A nanobody against a Leptospiraceae anti-sigma factor antagonist

Target, the anti-sigma factor antagonist from Leptospiraceae bacterium: MSSDFNEEAEILSVVIQSGELLAIRLNEDLKMENAPEFFEGFQQALEDTHSTVVVDFSRIRFVDSSGVGILLKCAHSIRNRGGRFRILGLSRALLSVFKLAGLLKIFEVMENEQAQKEYPALFE

Starting nanobody, numbered sequentially like the target: QVQLQESGGGLVQAGGSLRLSCAASGSIGSILAGGWYRQAPGKLRELVAAIIVAGVTDYADSVKGRFTISRDNAKNTVYLQMNSLKAEDTAVYYCNALFTSSREYYNYWGQGTQVTVSS

The two are predicted to dock like this:
Amino acid sequence: MSSDFNEEAEILSVVIQSGELLAIRLNEDLKMENAPEFFEGFQQALEDTHSTVVVDFSRIRFVDSSGVGILLKCAHSIRNRGGRFRILGLSRALLSVFKLAGLLKIFEVMENEQAQKEYPALFE
Amino acid sequence: QVQLQESGGGLVQAGGSLRLSCAASGSIGSILAGGWYRQAPGKLRELVAAIIVAGVTDYADSVKGRFTISRDNAKNTVYLQMNSLKAEDTAVYYCNALFTSSREYYNYWGQGTQVTVSS
Repeated sequence: MSSDFNEEAEILSVVIQSGELLAIRLNEDLKMENAPEFFEGFQQALEDTHSTVVVDFSRIRFVDSSGVGILLKCAHSIRNRGGRFRILGLSRALLSVFKLAGLLKIFEVMENEQAQKEYPALFE
Repeated sequence: QVQLQESGGGLVQAGGSLRLSCAASGSIGSILAGGWYRQAPGKLRELVAAIIVAGVTDYADSVKGRFTISRDNAKNTVYLQMNSLKAEDTAVYYCNALFTSSREYYNYWGQGTQVTVSS
């Protein structure tokens, strides 16, 4: 048990960290200025037993190119070990941006109804 | 004001190659994603290839192994190298780029360039 300064990193919160599931929630728009902090928080929360990672976007409305890059880096690291990287909670506007940028073909983005069925604890 | 300038289209024989270029000009923000779409007569516009931040690429199944998308960030230019061209590749090819600036998103299209593959 080493550091407590990262228990509530400003950029993300760990919502579920048990079994095969890591669920994290973004607390700020993901941008160049905070993308490294997000990556460090993600790496610190990730355990070898996690085979599914879920990132909750319900609190944010904007992601820049650095933010997308960091998300891709995270997704690739999970997929390279046979895992699954999923995004949920996108606003209607941000979903439209993901669609236009072709990101729905490289990220698994869940609709709210499906996400609520599969991860009900995130919606309580 | 951003303008996308396409070049490199034309007439080519089956089995041949073309390289399309799409240069962005003007004072712009960061490119979030760039891509090439195509539209053949009587068909819907379809994605051919996309390149996003960190160099991650995506291709339509029909062009995998034959087409390569790349970009030169210093020139704000996106390229599509098209090899082993087939008659079914005949279409108008459009460049698309999505930019971010001032916490907003801007989506621009080029005018299109004709690619014709003769048998």

All structures here were computed models, and all binding outcomes were predictions, not measurements.

Variant 1. Put simply, D58E was predicted to make the nanobody stick less tightly. In CDR2, D58 had rested against target K105. Glutamate kept the charge and added a methylene, but the variant had no reliable pose to explain the loss. The starting design remained the reference.

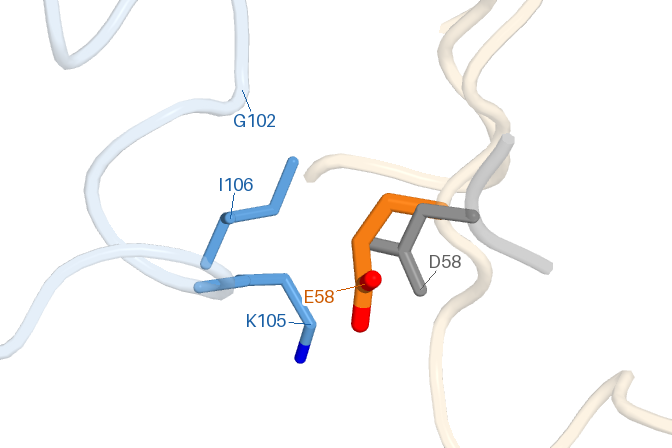
D58E near target G102, K105 and I106, with the old side chain gray, the new one orange and target residues blue. In every panel, a dashed line is a polar contact in that particular model; some don't hold up in repeat predictions, and the text doesn't count them.

Variant 2. Predicted binding by S30L+A33G+V53D+N107S fell far behind the reference. Binder A33 had touched target A101 and V53 had met S65 and V68, whereas S30 and N107 only grazed the target. Lost packing or a charge beside V68 could have hurt, but no mutation was isolated and no pose was dependable.

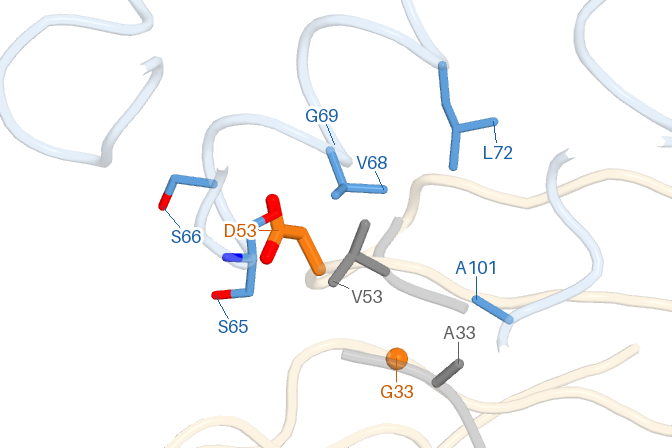
V53D and A33G with target S65, V68 and A101.

Variant 3. L98P produced weaker predicted binding. The CDR3 leucine had leaned on target A101. The variant could not be placed with confidence, but proline probably shortened that nonpolar reach or strained the base of the loop.

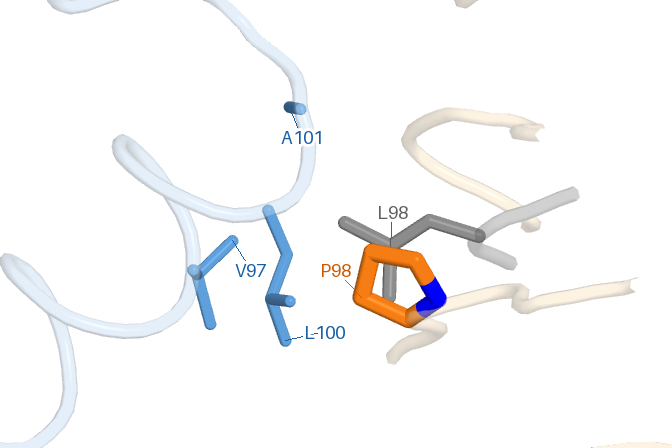
L98P beside target V97, L100 and A101.

Variant 4. V53R was expected to weaken binding greatly. In CDR2, V53 had sat against target S65 and V68, and the arginine variant found no convincing pose. A long, charged side chain likely suited this uncharged helical surface poorly.

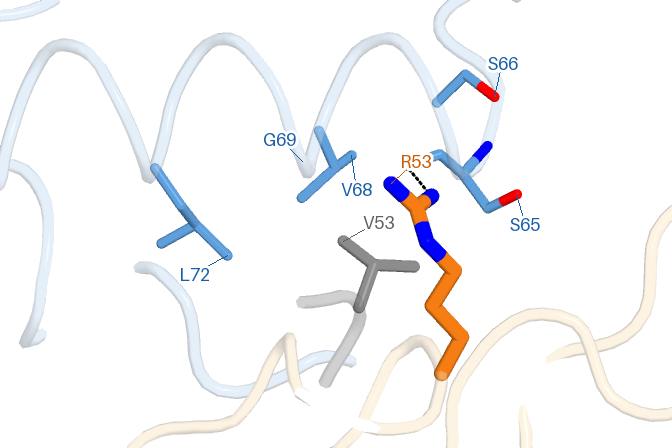
V53R near target S65, V68 and L72.

Variant 5. L32R made the modelled nanobody hold on much less tightly. Binder L32, in CDR1, had also covered target S65 and V68. Its replacement left the pose uncertain, and I suspected the same cost of burying a charge without a partner.

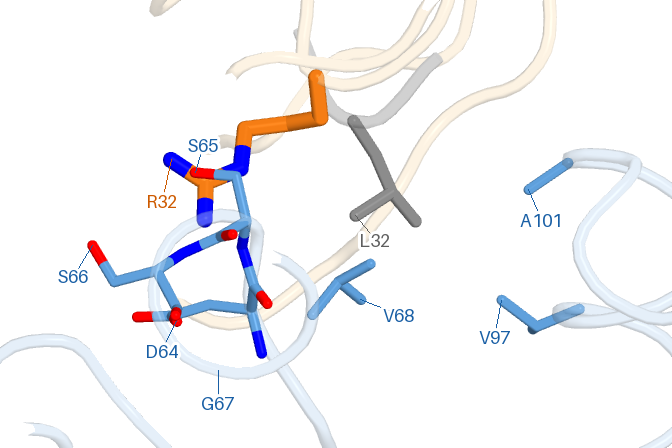
L32R, laid onto the earlier design's pose, with target S65, V68 and A101.

Variant 6. Computed binding by R103D surpassed that of the reference. In CDR3, R103 had lain against target F62 but close to the like charge of target K31. Aspartate kept the F62 contact and formed a salt bridge with K31, apparently turning repulsion into attraction. This variant became the reference.

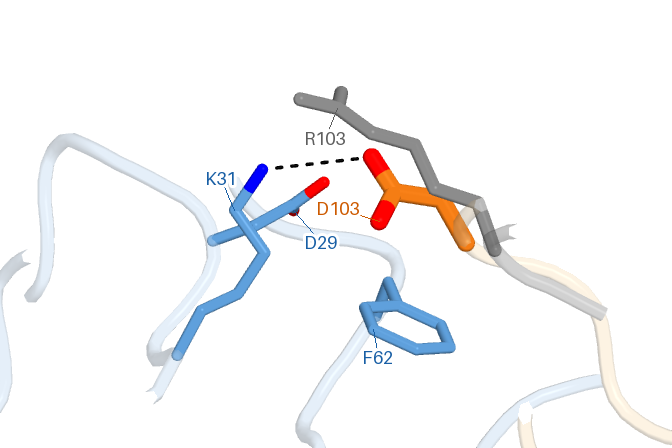
R103D with target D29, K31 and F62.

Variant 7. What Y105G produced was far weaker predicted binding. The CDR3 tyrosine had nestled against target F62, L94 and V97 and hydrogen-bonded to the V63 backbone. Glycine had no side chain for either job, which plausibly explained why no clear pose emerged.

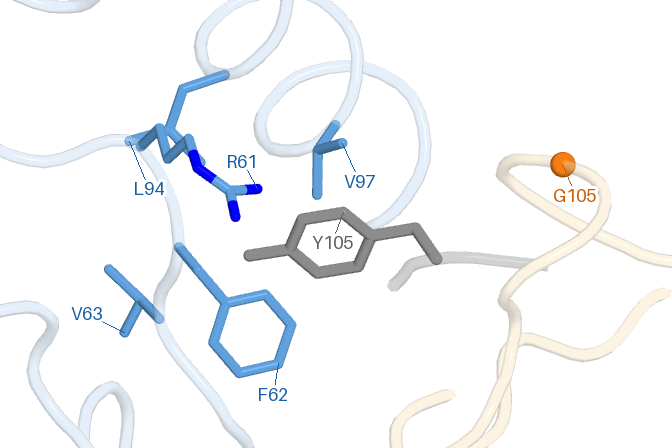
Y105G, laid onto the earlier design's pose, with target F62, V63, L94 and V97.

Variant 8. The prediction was that S30R+V53F+G55D+D103G weakened binding severely. Binder S30 had only brushed target S65, and G55 had no steady partner. The other mutations removed the K31 salt bridge and put a bulky ring where V53 had met S65 and V68. With no trustworthy pose, the blame could not be divided.

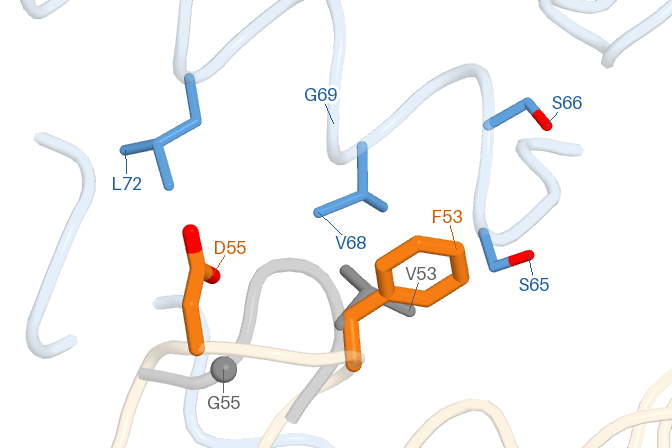
V53F and G55D, laid onto the earlier design's pose, near target S65, V68 and L72.

Variant 9. L32F+A33L+L98M+Y105I was predicted to loosen the nanobody's grip greatly. Binder L32, A33 and L98 had all touched target A101, so reshaping them together may have crowded it. Isoleucine also lacked the ring and hydroxyl of Y105. The pose was unresolved, and no single mutation could be judged.

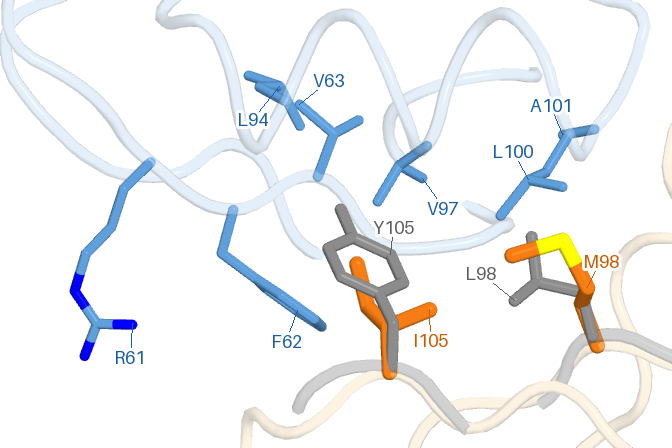
Y105I and L98M, laid onto the earlier design's pose, with target F62, V63, V97 and A101.

Variant 10. Modelled binding by L32T trailed the reference by a wide margin. The leucine had spanned target S65, V68 and A101. Threonine, which gave no firm pose, was probably too short and polar to cover that patch.

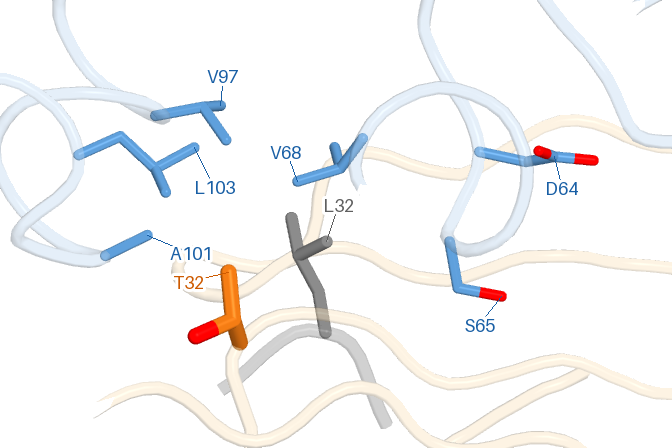
L32T with target S65, V68 and A101.

Variant 11. L32F yielded tighter predicted binding. The ring kept the leucine's contacts with target S65, V68 and A101 and also reached D64 and L103. Elsewhere, binder I52 gained target G102, while binder L98 drew back from A101. The larger nonpolar surface seemed to fill the site better, suggesting that the trouble in variant 9 involved its other mutations. This became the reference, carrying L32F+R103D.

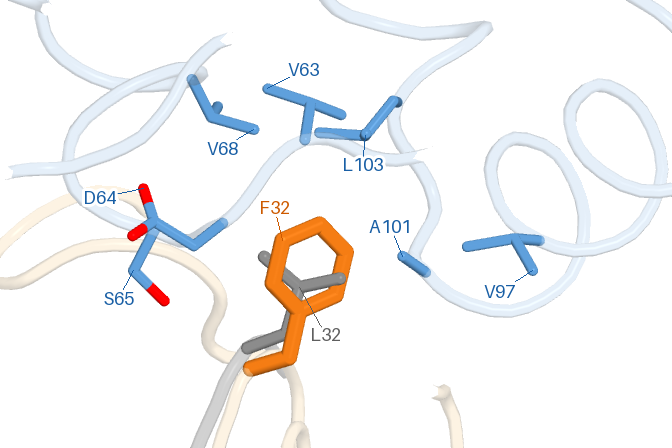
L32F with target D64, S65, V68, A101 and L103.

Variant 12. F32S was expected to reduce binding sharply. Serine could not span the surface from target D64 to L103 as the ring had, and the model settled on no clear pose. As with threonine, a small polar residue presumably left the patch uncovered.

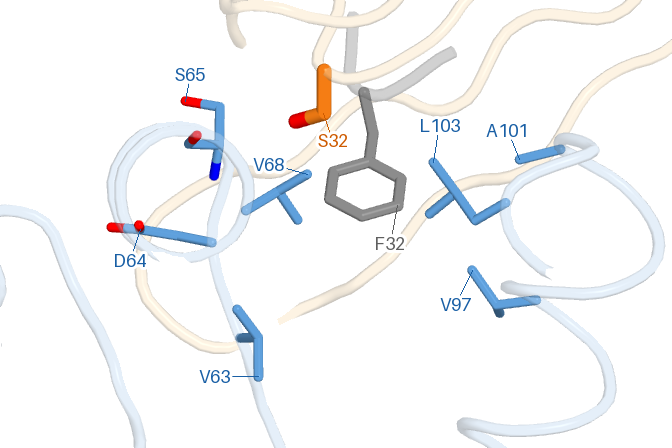
F32S with target D64, V68, A101 and L103.

Variant 13. Put simply, D103Y made the predicted attachment much weaker. Tyrosine still lay against target F62, and it both touched and hydrogen-bonded to K31. However, the salt bridge was gone, as was the contact of binder I52 with target G102. Aspartate had outperformed both arginine and tyrosine despite sitting near the like charge of target D29, so pairing with K31 seemed to matter more than added packing.

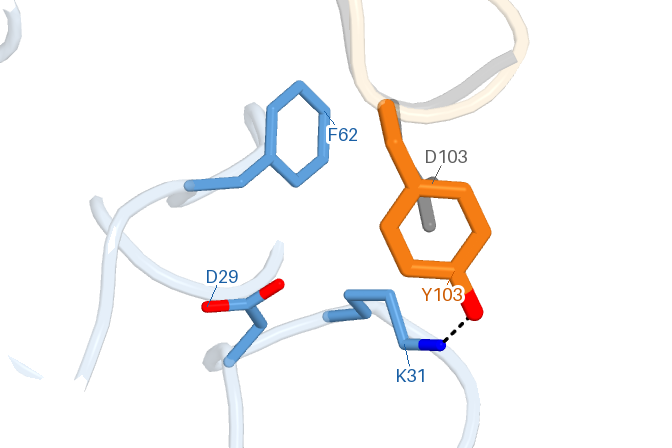
D103Y with target D29, K31 and F62.

Variant 14. Computed binding by Y105F dropped far below that of the reference, and its pose was unreliable. Phenylalanine retained the ring that had met target F62, L94 and V97, and lacked only the hydroxyl. That pointed to the hydrogen bond with the V63 backbone as an important anchor.

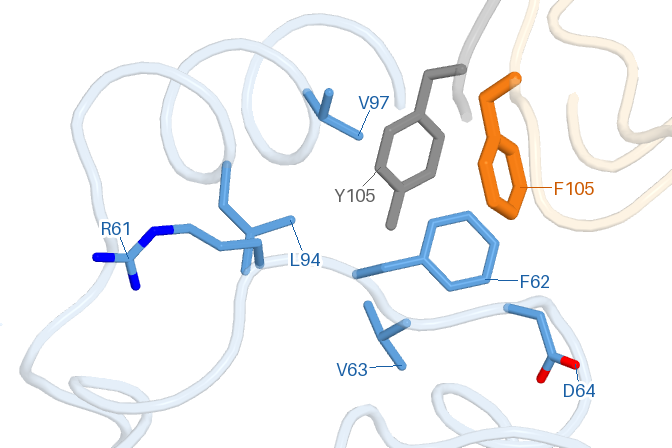
Y105F, laid onto the earlier design's pose, with target F62, V63, L94 and V97.

Variant 15. F32W+D58Y+N96A+L98K resulted in much weaker predicted binding. Binder D58, by now salt-bridged to target K105, lost its charge, and the well-packed F32 grew larger. Binder N96 had skimmed target L100, and L98 had skimmed V97, L100 and A101, nonpolar company for a lysine. Without a credible pose, these possible costs could not be separated.

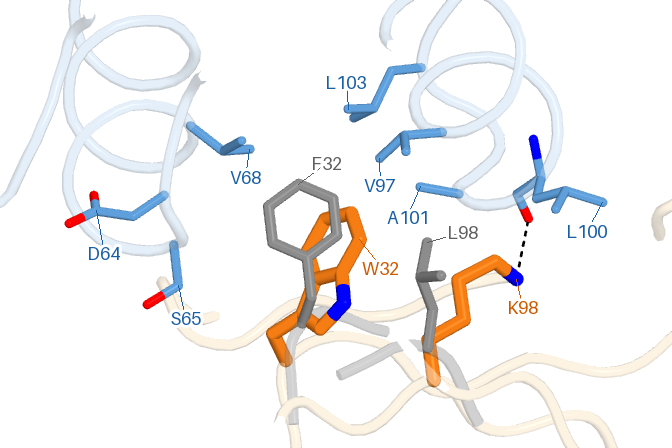
F32W and L98K with target V68, V97, L100 and A101.

Variant 16. I31L was expected to leave binding about the same. Both side chains only grazed target S65, so exchanging these CDR1 isomers probably altered little at the interface. The reference was unchanged.

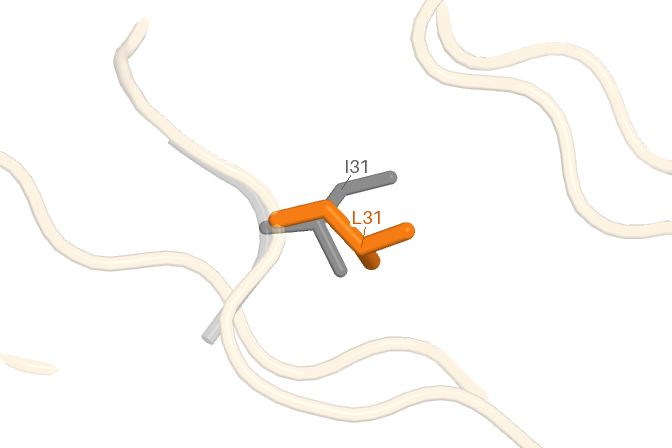
I31L, with no target residue close enough to be drawn.

Variant 17. G34L+I52V+V56F+D58E was predicted to make the nanobody stick far more tightly. In CDR2, V56 had touched only target I106, whereas F56 also reached L72 and L103. Binder V52 kept target A101 and L103 but gave up G102, which E58 picked up while preserving the K105 salt bridge. Position 34 had no steady target contact before or after.

Beyond the mutated sites, framework Y37 gained contact with target L100 and hydrogen bonds to the K99 and L100 backbone, while binder F32 let go of A101 and L103. Broader hydrophobic coverage and a slight reseating may have helped, but no mutation could take sole credit. D58E had lowered predicted binding in variant 1, so here it either depended on its surroundings or was outweighed. All four mutations entered the reference.

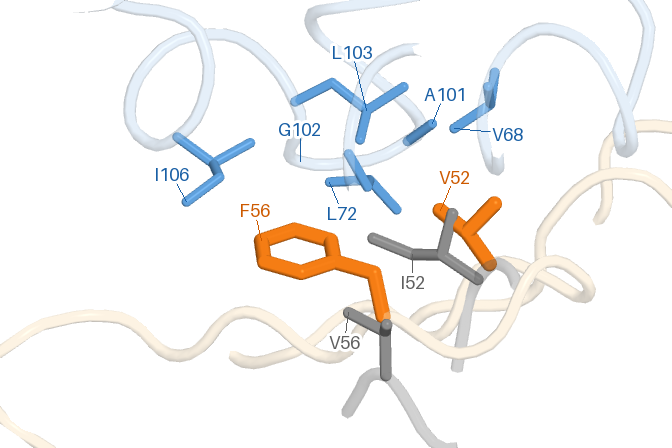
I52V and V56F with target L72, A101, L103 and I106.

Variant 18. Predicted binding by I31R+F32V+A33Y+E58P lagged far behind the reference, with no dependable pose. Binder I31 had been peripheral, but the other mutations shrank the side chain on target D64, S65 and V68, added bulk against A101 and removed the K105 salt bridge. Any of these could have contributed.

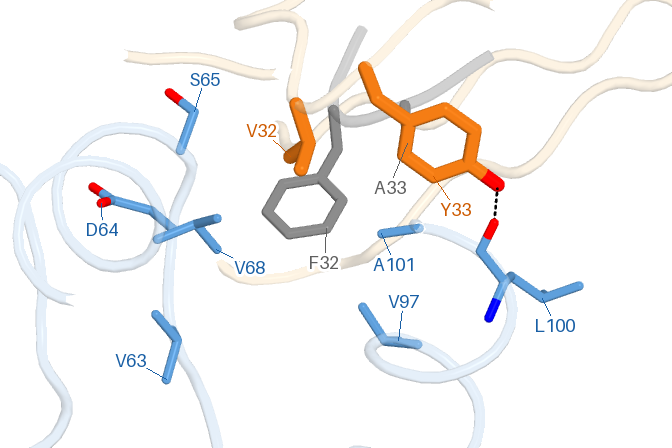
F32V and A33Y with target D64, S65, V68 and A101.

The best design was variant 17, carrying L32F+G34L+I52V+V56F+D58E+R103D. It had a confidently modelled interface and far stronger predicted binding than the start.

Final sequence: QVQLQESGGGLVQAGGSLRLSCAASGSIGSIFALGWYRQAPGKLRELVAAIVVAGFTEYADSVKGRFTISRDNAKNTVYLQMNSLKAEDTAVYYCNALFTSSDEYYNYWGQGTQVTVSS

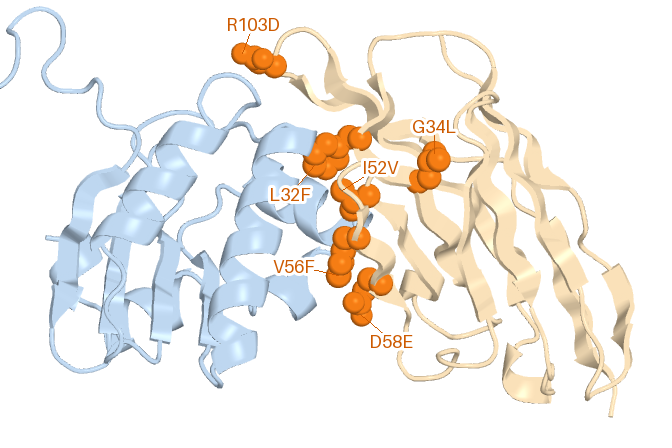
The final complex, with the target pale blue, the binder pale orange and side chains that differ from the start as orange spheres.

The predictions favored nonpolar cover for the target's helical face. Binder F32 lay over D64, S65 and V68, and F56 over L72, L103 and I106. Small binder residues A33, A50 and V52 gathered around target A101, with L98 against L100 and A101. The preference for phenylalanine at 32 was tested alone, whereas F56 and V52 were supported only as part of a group.

They also favored well-placed polar groups: tyrosine at binder 105, with its ring on target F62, L94 and V97 and a hydrogen bond to the V63 backbone, and aspartate at binder 103, facing target K31. In the final model, binder E58 and D61 paired with target K105, and framework Y37 bonded to the K99 and L100 backbone.

The changes to avoid, on these predictions, were arginine at binder 32 or 53, small polar residues at 32, proline at 98, loss of the negative charge at 103 and loss of the hydroxyl at 105.